# Changes to an antibody Fv against a Bacillota N-acetyltransferase

The target is an N-acetyltransferase from Bacillota: MIIINMPLKREYIRELLDQKTYEGIAYRFVKQESMKMYFEASEESERAASVAKAVIKKSELGPALFFMVEYVR

The starting Fv, numbered sequentially along each chain: VH: QVQLVQSGAEVKKPGASVKVSCKASGYTFTDYVIHWVRQAPGQGLEWMGYISFEYGKTNYHQNFKDRVTMTRDTSISTAYMELSRLRSDDTAVYYCARNEQNDPPNGESSPWGQGTTVTVSS VL: DIVMSQSPSSLSASVGDRVTITCKSSQSLYFEAINKSVLAWYQQKPGKSPKLLIYWGSTRASGVPDRFSGSGSGTDFTLTISSLQPEDFATYYCQQLLESMTFGQGTKLEIK

Co-folded model of the target and the binder:
Amino acid sequence: MIIINMPLKREYIRELLDQKTYEGIAYRFVKQESMKMYFEASEESERAASVAKAVIKKSELGPALFFMVEYVR
Amino acid sequence: QVQLVQSGAEVKKPGASVKVSCKASGYTFTDYVIHWVRQAPGQGLEWMGYISFEYGKTNYHQNFKDRVTMTRDTSISTAYMELSRLRSDDTAVYYCARNEQNDPPNGESSPWGQGTTVTVSS
Amino acid sequence: DIVMSQSPSSLSASVGDRVTITCKSSQSLYFEAINKSVLAWYQQKPGKSPKLLIYWGSTRASGVPDRFSGSGSGTDFTLTISSLQPEDFATYYCQQLLESMTFGQGTKLEIK
Repeated sequence: MIIINMPLKREYIRELLDQKTYEGIAYRFVKQESMKMYFEASEESERAASVAKAVIKKSELGPALFFMVEYVR
Repeated sequence: QVQLVQSGAEVKKPGASVKVSCKASGYTFTDYVIHWVRQAPGQGLEWMGYISFEYGKTNYHQNFKDRVTMTRDTSISTAYMELSRLRSDDTAVYYCARNEQNDPPNGESSPWGQGTTVTVSS
Repeated sequence: DIVMSQSPSSLSASVGDRVTITCKSSQSLYFEAINKSVLAWYQQKPGKSPKLLIYWGSTRASGVPDRFSGSGSGTDFTLTISSLQPEDFATYYCQQLLESMTFGQGTKLEIK
């Protein structure tokens, strides 16, 4: 499970990642609890978290947004 | 010890452009954002926009969007801000500031450049 | 956009005084994962770039004297100087860091 702690712009992040594939990893939005966004990844690993973080940082709004990405086994 | 060193003062006429440089020295290239902030004489700090240093992504404040261009050259750890069609009310000190807004800030301060004075007069 | 409202705009005080400056944000700056607010305070002297004083709402930056303290939660924040020194006469800014970089309009602290 990938958890993205996103205080702002959560809909933007959902649209960026949900049902998208990056570096061979497919992401699917599961749920949101407060500012925590839960995603399943086709590869459940620390790499899946790192790829998601990079995708956000490369996006139009992500470089200026405060967030954290975690992988939870 | 990261330092941001900016280019020297500029005097420009209305209608000209200015390009200010901001070089990171003394430390390794990292995943960070360079913000540009200006301050007119006797006024507060006005955010102009940022550039993502590693990825080159930019976002400009609405007030500058049609006149500002931010670029970077990763090979020399330098960011640039160019403001075109200068007016007298663009007279200000222009600062670059580094920030790691994608991660929690730590006890390392977000360094600011020393500022570049741009004077726009006839 | 997150709007930062700072008060007062200016303040006159004497050496040794206790000074309080407030900052309000249009949205909560609280970051749940670390239980802290993403807010900073800066000091700026004429002709100099801003210097970081406080980050995470209440954490002093390295080398900042302990007479400077930050407090507050969510949307309401306070910078306090417990015993004002001659070198503290400057302009102070609050800044949010959740999205881009937005500043309060500043508080000029002048000698009485």

All structures and binding outcomes here are computed predictions, not laboratory measurements.

## Serine in place of heavy Phe29

Heavy Phe29, in CDR-H1, makes no steady target contact. The variant is predicted to match the starting design, which remains the template, the best design so far. Serine also makes no lasting contact, which likely explains the tie.

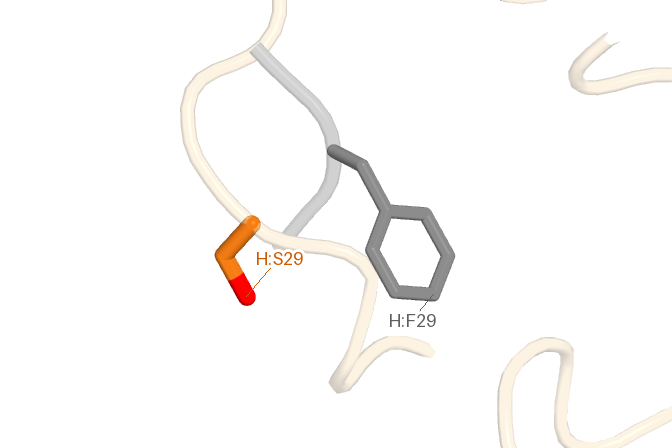
Serine (orange) in place of heavy Phe29 (gray), with no target residue (otherwise blue) near enough to draw. Dashes in these pictures mark polar contacts in a single prediction; a bond that most other predictions lack is treated as absent in the text.

## Serine in place of heavy Pro104; leucine, lysine and isoleucine in place of light Phe31, Glu32 and Leu98

Heavy Pro104 and light Phe31 and Leu98 surround target Phe66, while light Glu32 touches target Met35. The prediction is a large loss of affinity. No reliable complex forms in the model, perhaps because the hydrophobic fit around target Phe66 is disturbed.

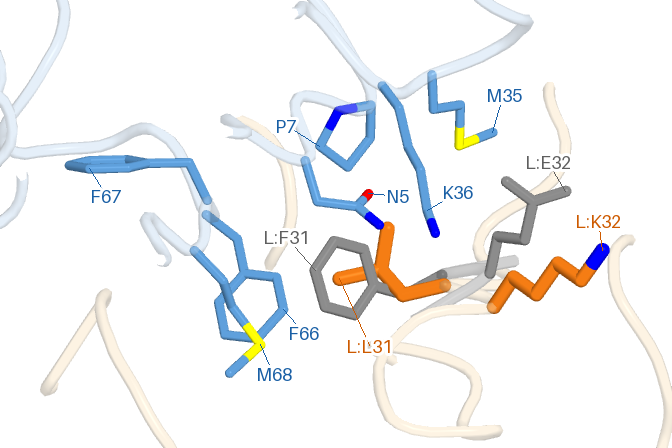
Leucine and lysine in place of light Phe31 and Glu32, near target Met35 and Phe66.

## Isoleucine, lysine and arginine in place of heavy Val33, Tyr50 and Tyr55; leucine in place of light Tyr30

Heavy Val33 and Tyr50 rest on target Pro63, heavy Tyr55 lies against target Lys57 and Lys58, and light Tyr30 grazes target Met35. Predicted affinity is far lower. The pose is unresolved, but added positive charge near the target lysines is a plausible cause.

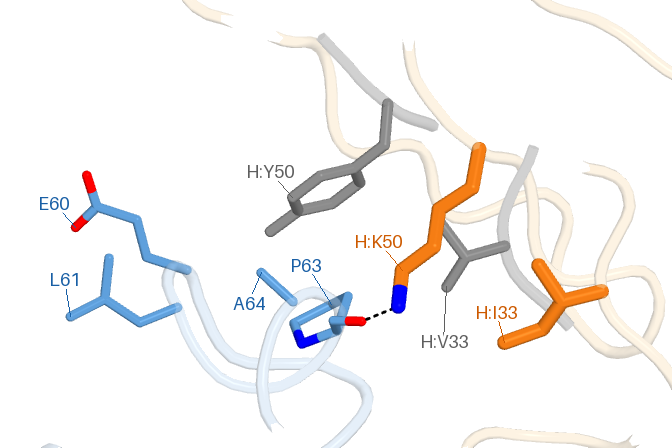
Lysine and isoleucine in place of heavy Tyr50 and Val33, near target Glu60 and Pro63.

## Aspartate in place of heavy Asn59; lysine, tyrosine and asparagine in place of light Phe31, Leu98 and Ser100

Heavy Asn59 brushes target Leu61. Light Phe31 and Leu98 cover target Pro7 and Phe66, and light Ser100 shares a backbone hydrogen bond with target Ala64. The variant shows greatly reduced predicted binding and no dependable pose. Lysine may suit this nonpolar patch poorly.

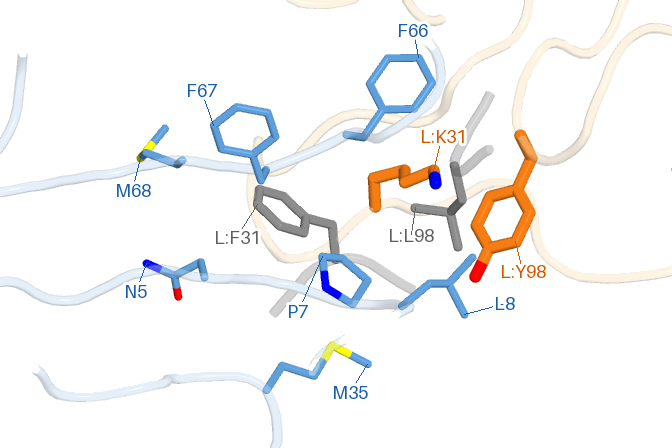
Lysine and tyrosine in place of light Phe31 and Leu98, near target Pro7 and Phe66.

## Asparagine, arginine and tyrosine in place of heavy Tyr50, Asn102 and Pro104; phenylalanine in place of light Ser100

Three of these residues hydrogen-bond to the target backbone: heavy Tyr50 at Glu60, heavy Asn102 at Gly62 and Leu65, and light Ser100 at Ala64. Heavy Pro104 touches target Phe66. In silico the variant looks like an upgrade, and it becomes the template.

Heavy Asn50 and Asn59 now bond to the backbone of target Pro63 and Glu60, respectively. Heavy Tyr104 reaches target Met68, while heavy Arg102 only skims target Phe67. Light Phe100 keeps the backbone bond and adds packing against target Ala64. The new contacts may outweigh those lost, but no single change can be credited.

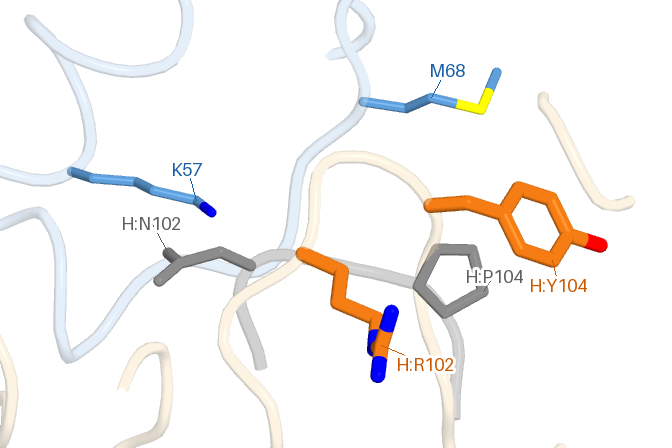
Arginine and tyrosine in place of heavy Asn102 and Pro104, near target Lys57 and Met68, with the old binder overlaid on the new pose.

## Isoleucine and aspartate in place of heavy Val33 and Asn59; phenylalanine and arginine in place of light Leu98 and Glu99

The heavy pair contacts target Pro63 and Glu60. Both light residues touch target Leu8, and light Glu99 forms a salt bridge with target Lys9. The variant is predicted to underperform the template by far and cannot be placed reliably. Like charges near target Glu60 and Lys9 may contribute.

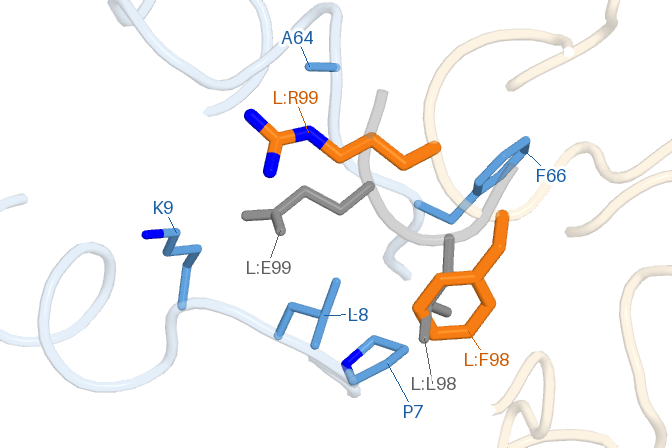
Phenylalanine and arginine in place of light Leu98 and Glu99, near target Leu8 and Lys9.

## Serine in place of heavy Phe29, on the current template

Heavy Phe29 still lacks a steady target contact. Essentially no change in affinity is predicted, and serine again stays out of the interface.

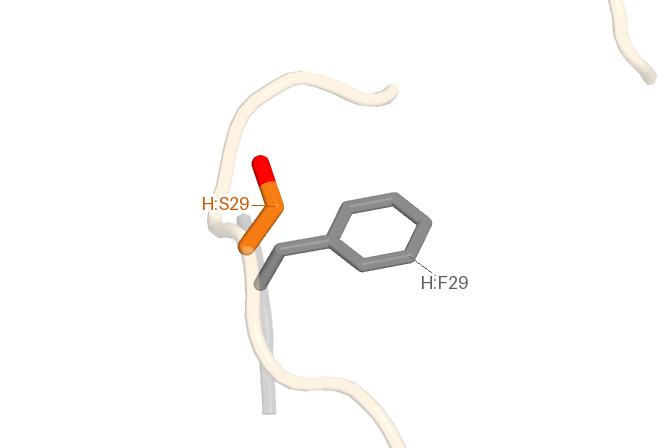
Serine in place of heavy Phe29, with no target residue in range.

## Aspartate, leucine and leucine in place of heavy Tyr55, Lys57 and Asn59; tyrosine in place of light Phe31

These CDR-H2 residues together contact target Lys57, Lys58, Glu60 and Pro63. Light Phe31 spans target Asn5, Pro7 and Phe66 through Met68. Computed affinity is much lower, with no trustworthy pose. Losing the ring of heavy Tyr55 and the hydrogen bond from heavy Asn59 could matter.

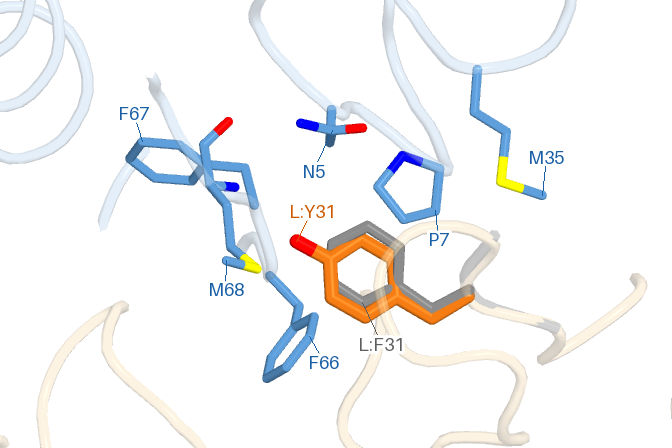
Tyrosine in place of light Phe31, near target Pro7 and Phe66.

## Asparagine in place of heavy Tyr104

Heavy Tyr104, in CDR-H3, lies against target Met68. Predicted binding is about unchanged, and the template stays. Asparagine only brushes target Phe66 and Phe67, suggesting that the ring's packing is dispensable.

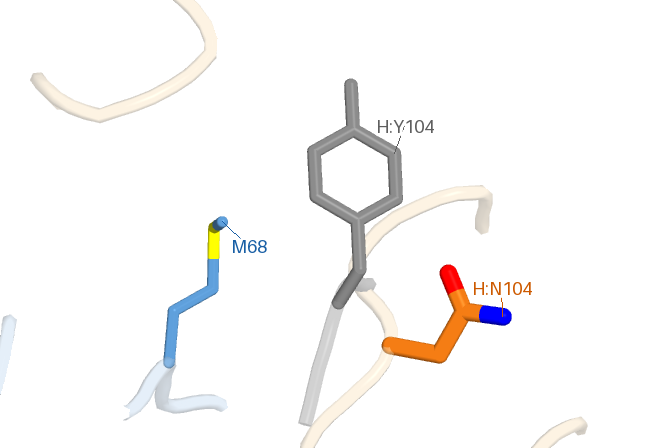
Asparagine in place of heavy Tyr104, near target Met68.

## Isoleucine and phenylalanine in place of heavy Lys57 and Asn106; tryptophan and valine in place of light Phe31 and Phe100

Heavy Lys57 touches target Lys58 and Pro63, while heavy Asn106 has no steady partner. Light Phe31 covers the target Phe66 patch, and light Phe100 meets target Ala64. In silico this looks like a downgrade. Most contacts persist, light Trp31 hydrogen-bonds to target Asn5, and heavy Phe106 reaches target Phe66. Light Val38 loses that same residue, so the larger rings may crowd it.

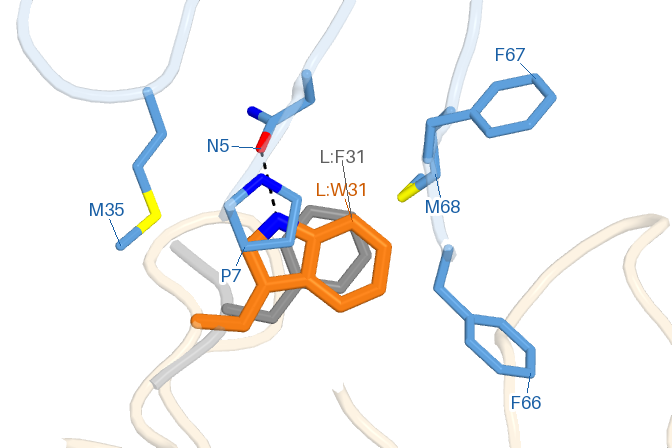
Tryptophan in place of light Phe31, near target Asn5 and Phe66.

## Tyrosine and proline in place of heavy Asn50 and Tyr104; leucine in place of light Glu99 and Phe100

In that order, the old residues contact target Pro63, Met68, Lys9 and Ala64. The variant is predicted to roughly match the template and is not kept. The leucines touch target Leu8 and Ala64, and heavy Asp103 gains a bond to target Val69. The salt bridge to target Lys9 and the hydrogen bonds from heavy Asn50 and Asn59 disappear, so gains and losses may cancel.

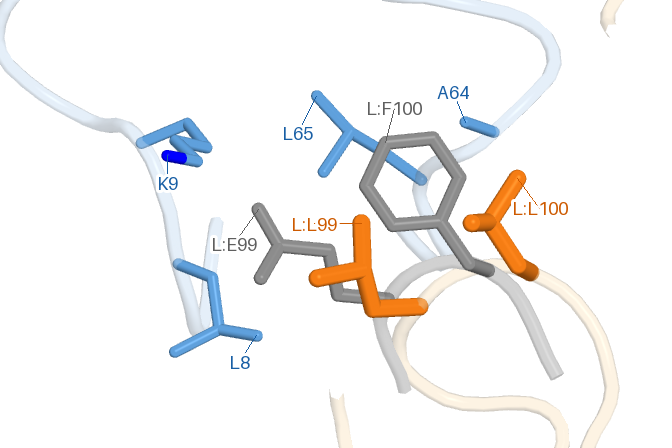
Leucine in place of light Glu99 and Phe100, near target Leu8, Lys9 and Ala64.

## Leucine, aspartate and serine in place of heavy Asp31, Asn50 and Pro105; leucine in place of light Phe31

Heavy Asp31 pairs with target Lys57, heavy Asn50 bonds to target Pro63, and heavy Pro105 has no steady contact. Light Phe31 covers the target Phe66 patch. A large loss of affinity is predicted, without a reliable pose. Removing both a salt bridge and an aromatic contact may be responsible.

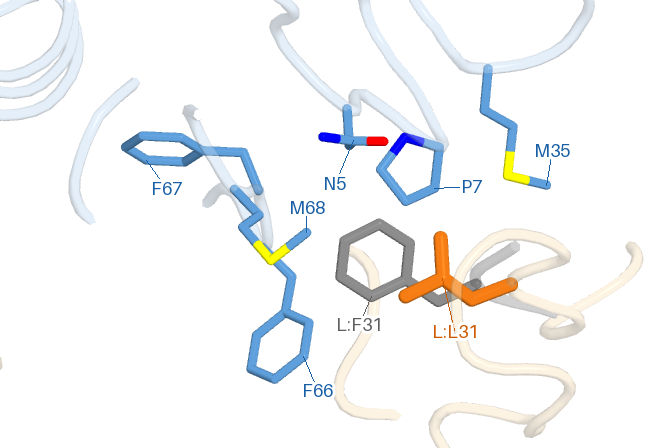
Leucine in place of light Phe31, overlaid on the earlier pose near target Pro7 and Phe66.

## Serine and phenylalanine in place of heavy Arg102 and Tyr104; tyrosine and threonine in place of light Phe31 and Val38

Heavy Arg102 skims target Phe67, heavy Tyr104 meets target Met68, and both light residues touch target Phe66. Modelled affinity is lower. Light Tyr31 adds hydrogen bonds to the backbone of target Asn5 and Met68, and heavy Ser102 rests on target Phe67. Light Thr38 and heavy Phe104 merely graze target Phe66, so the polar gains may not repay weaker nonpolar packing.

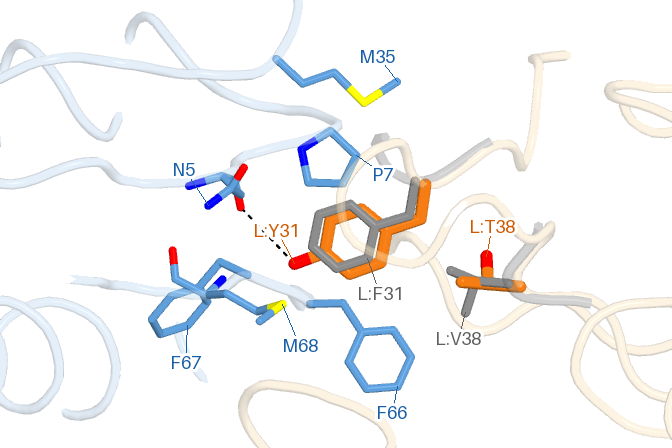
Tyrosine and threonine in place of light Phe31 and Val38, near target Asn5, Phe66 and Met68.

## Leucine in place of light Glu99

Light Glu99, in CDR-L3, touches target Leu8 and forms the salt bridge with target Lys9. The variant shows improved predicted binding and becomes the template. Leucine nestles against target Leu8, Lys9 and Ala64, and heavy Gln101 gains a hydrogen bond to the backbone of target Lys57. Nonpolar packing seems worth more here than the charge pair. The earlier tie involving this leucine suggests that its companion changes offset the benefit.

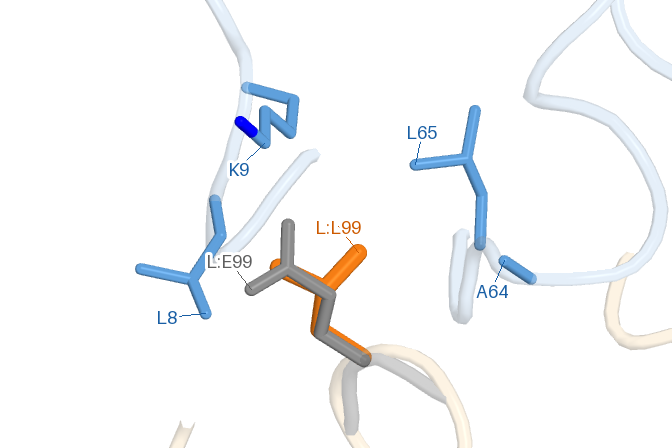
Leucine in place of light Glu99, near target Leu8, Lys9 and Ala64.

## Glutamate, glycine and lysine in place of heavy Val33, Asn50 and Arg102; tyrosine in place of light Phe31

Heavy Val33 and Asn50 hold target Pro63, while heavy Arg102 and light Phe31 touch target Phe66. In silico this looks like a severe downgrade, with no settled pose. A charge and a missing side chain beside the target proline may spoil its fit.

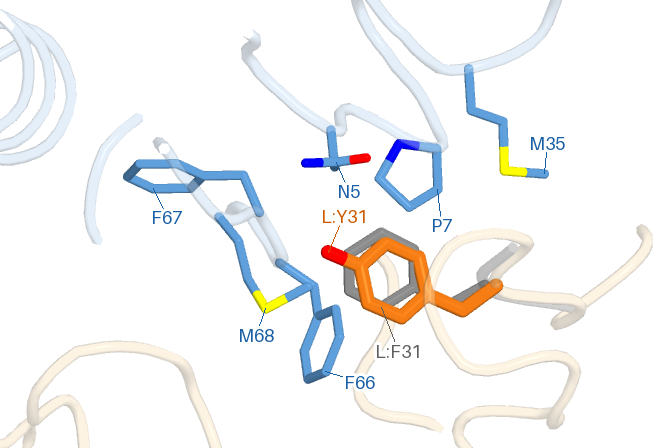
Tyrosine in place of light Phe31, near target Pro7 and Phe66.

## Aspartate in place of light Asn35

Light Asn35, in CDR-L1, has no steady target contact. The variant is predicted to match the template, which stays. Aspartate likewise finds no partner, probably explaining the tie.

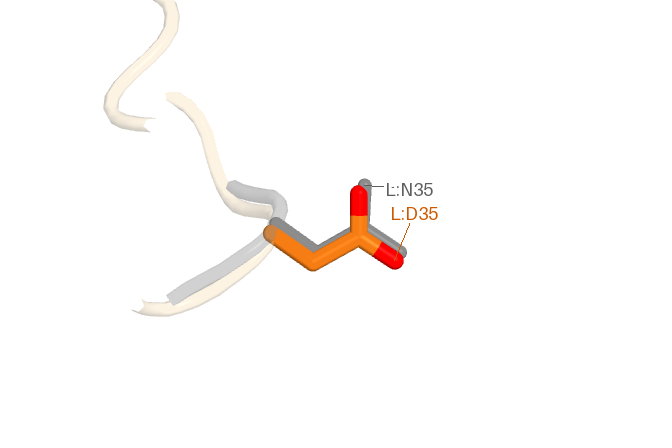
Aspartate in place of light Asn35, with no target residue in range.

## Tyrosine in place of light Leu97

Light Leu97, in CDR-L3, grazes target Phe66. A loss of affinity is predicted. Tyrosine makes the same marginal contact, but heavy Tyr104 leaves target Met68. Since that contact earlier appears dispensable, the contacts do not readily explain the loss.

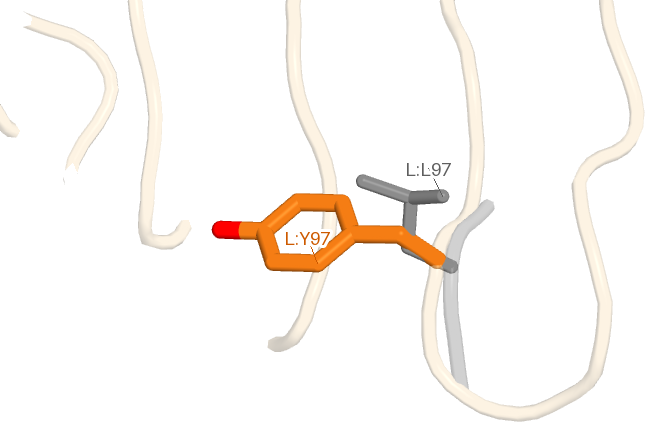
Tyrosine in place of light Leu97, with no target residue in range.

## The final design and what the target favors

The best design carries heavy Asn50, Arg102 and Tyr104 with light Leu99 and Phe100: VH: QVQLVQSGAEVKKPGASVKVSCKASGYTFTDYVIHWVRQAPGQGLEWMGNISFEYGKTNYHQNFKDRVTMTRDTSISTAYMELSRLRSDDTAVYYCARNEQRDYPNGESSPWGQGTTVTVSS VL: DIVMSQSPSSLSASVGDRVTITCKSSQSLYFEAINKSVLAWYQQKPGKSPKLLIYWGSTRASGVPDRFSGSGSGTDFTLTISSLQPEDFATYYCQQLLLFMTFGQGTKLEIK

It is predicted to bind far better than the starting design, with moderate confidence in the modelled interface.

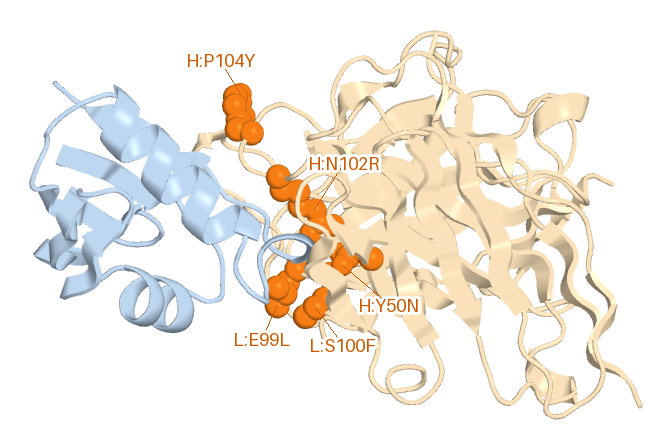
The final complex, with the target pale blue, the binder pale orange and changed side chains as orange spheres.

The predictions favor nonpolar light-chain residues over target Pro7, Leu8, Ala64 and Phe66: phenylalanine at 31, valine at 38, and leucine at 98 and 99. Light Leu99 is the only change shown to help alone. Light position 100 keeps its backbone bond with several side chains, and nonpolar ones add packing.

On the heavy chain, they favor Val33 and Asn50 against target Pro63, the Tyr55 ring along target Lys57 and Lys58, and neutral amides at 50, 59 and 101 for bonds to the target backbone. Heavy Asp31 and Asp103 supply acidic partners for target Lys57 and Lys53, while heavy position 104 need not be aromatic.

They argue against tyrosine at light 97, new charges beside target Pro63, and replacing light Phe31, even with another aromatic residue. The last two cautions rest only on variants with several changes.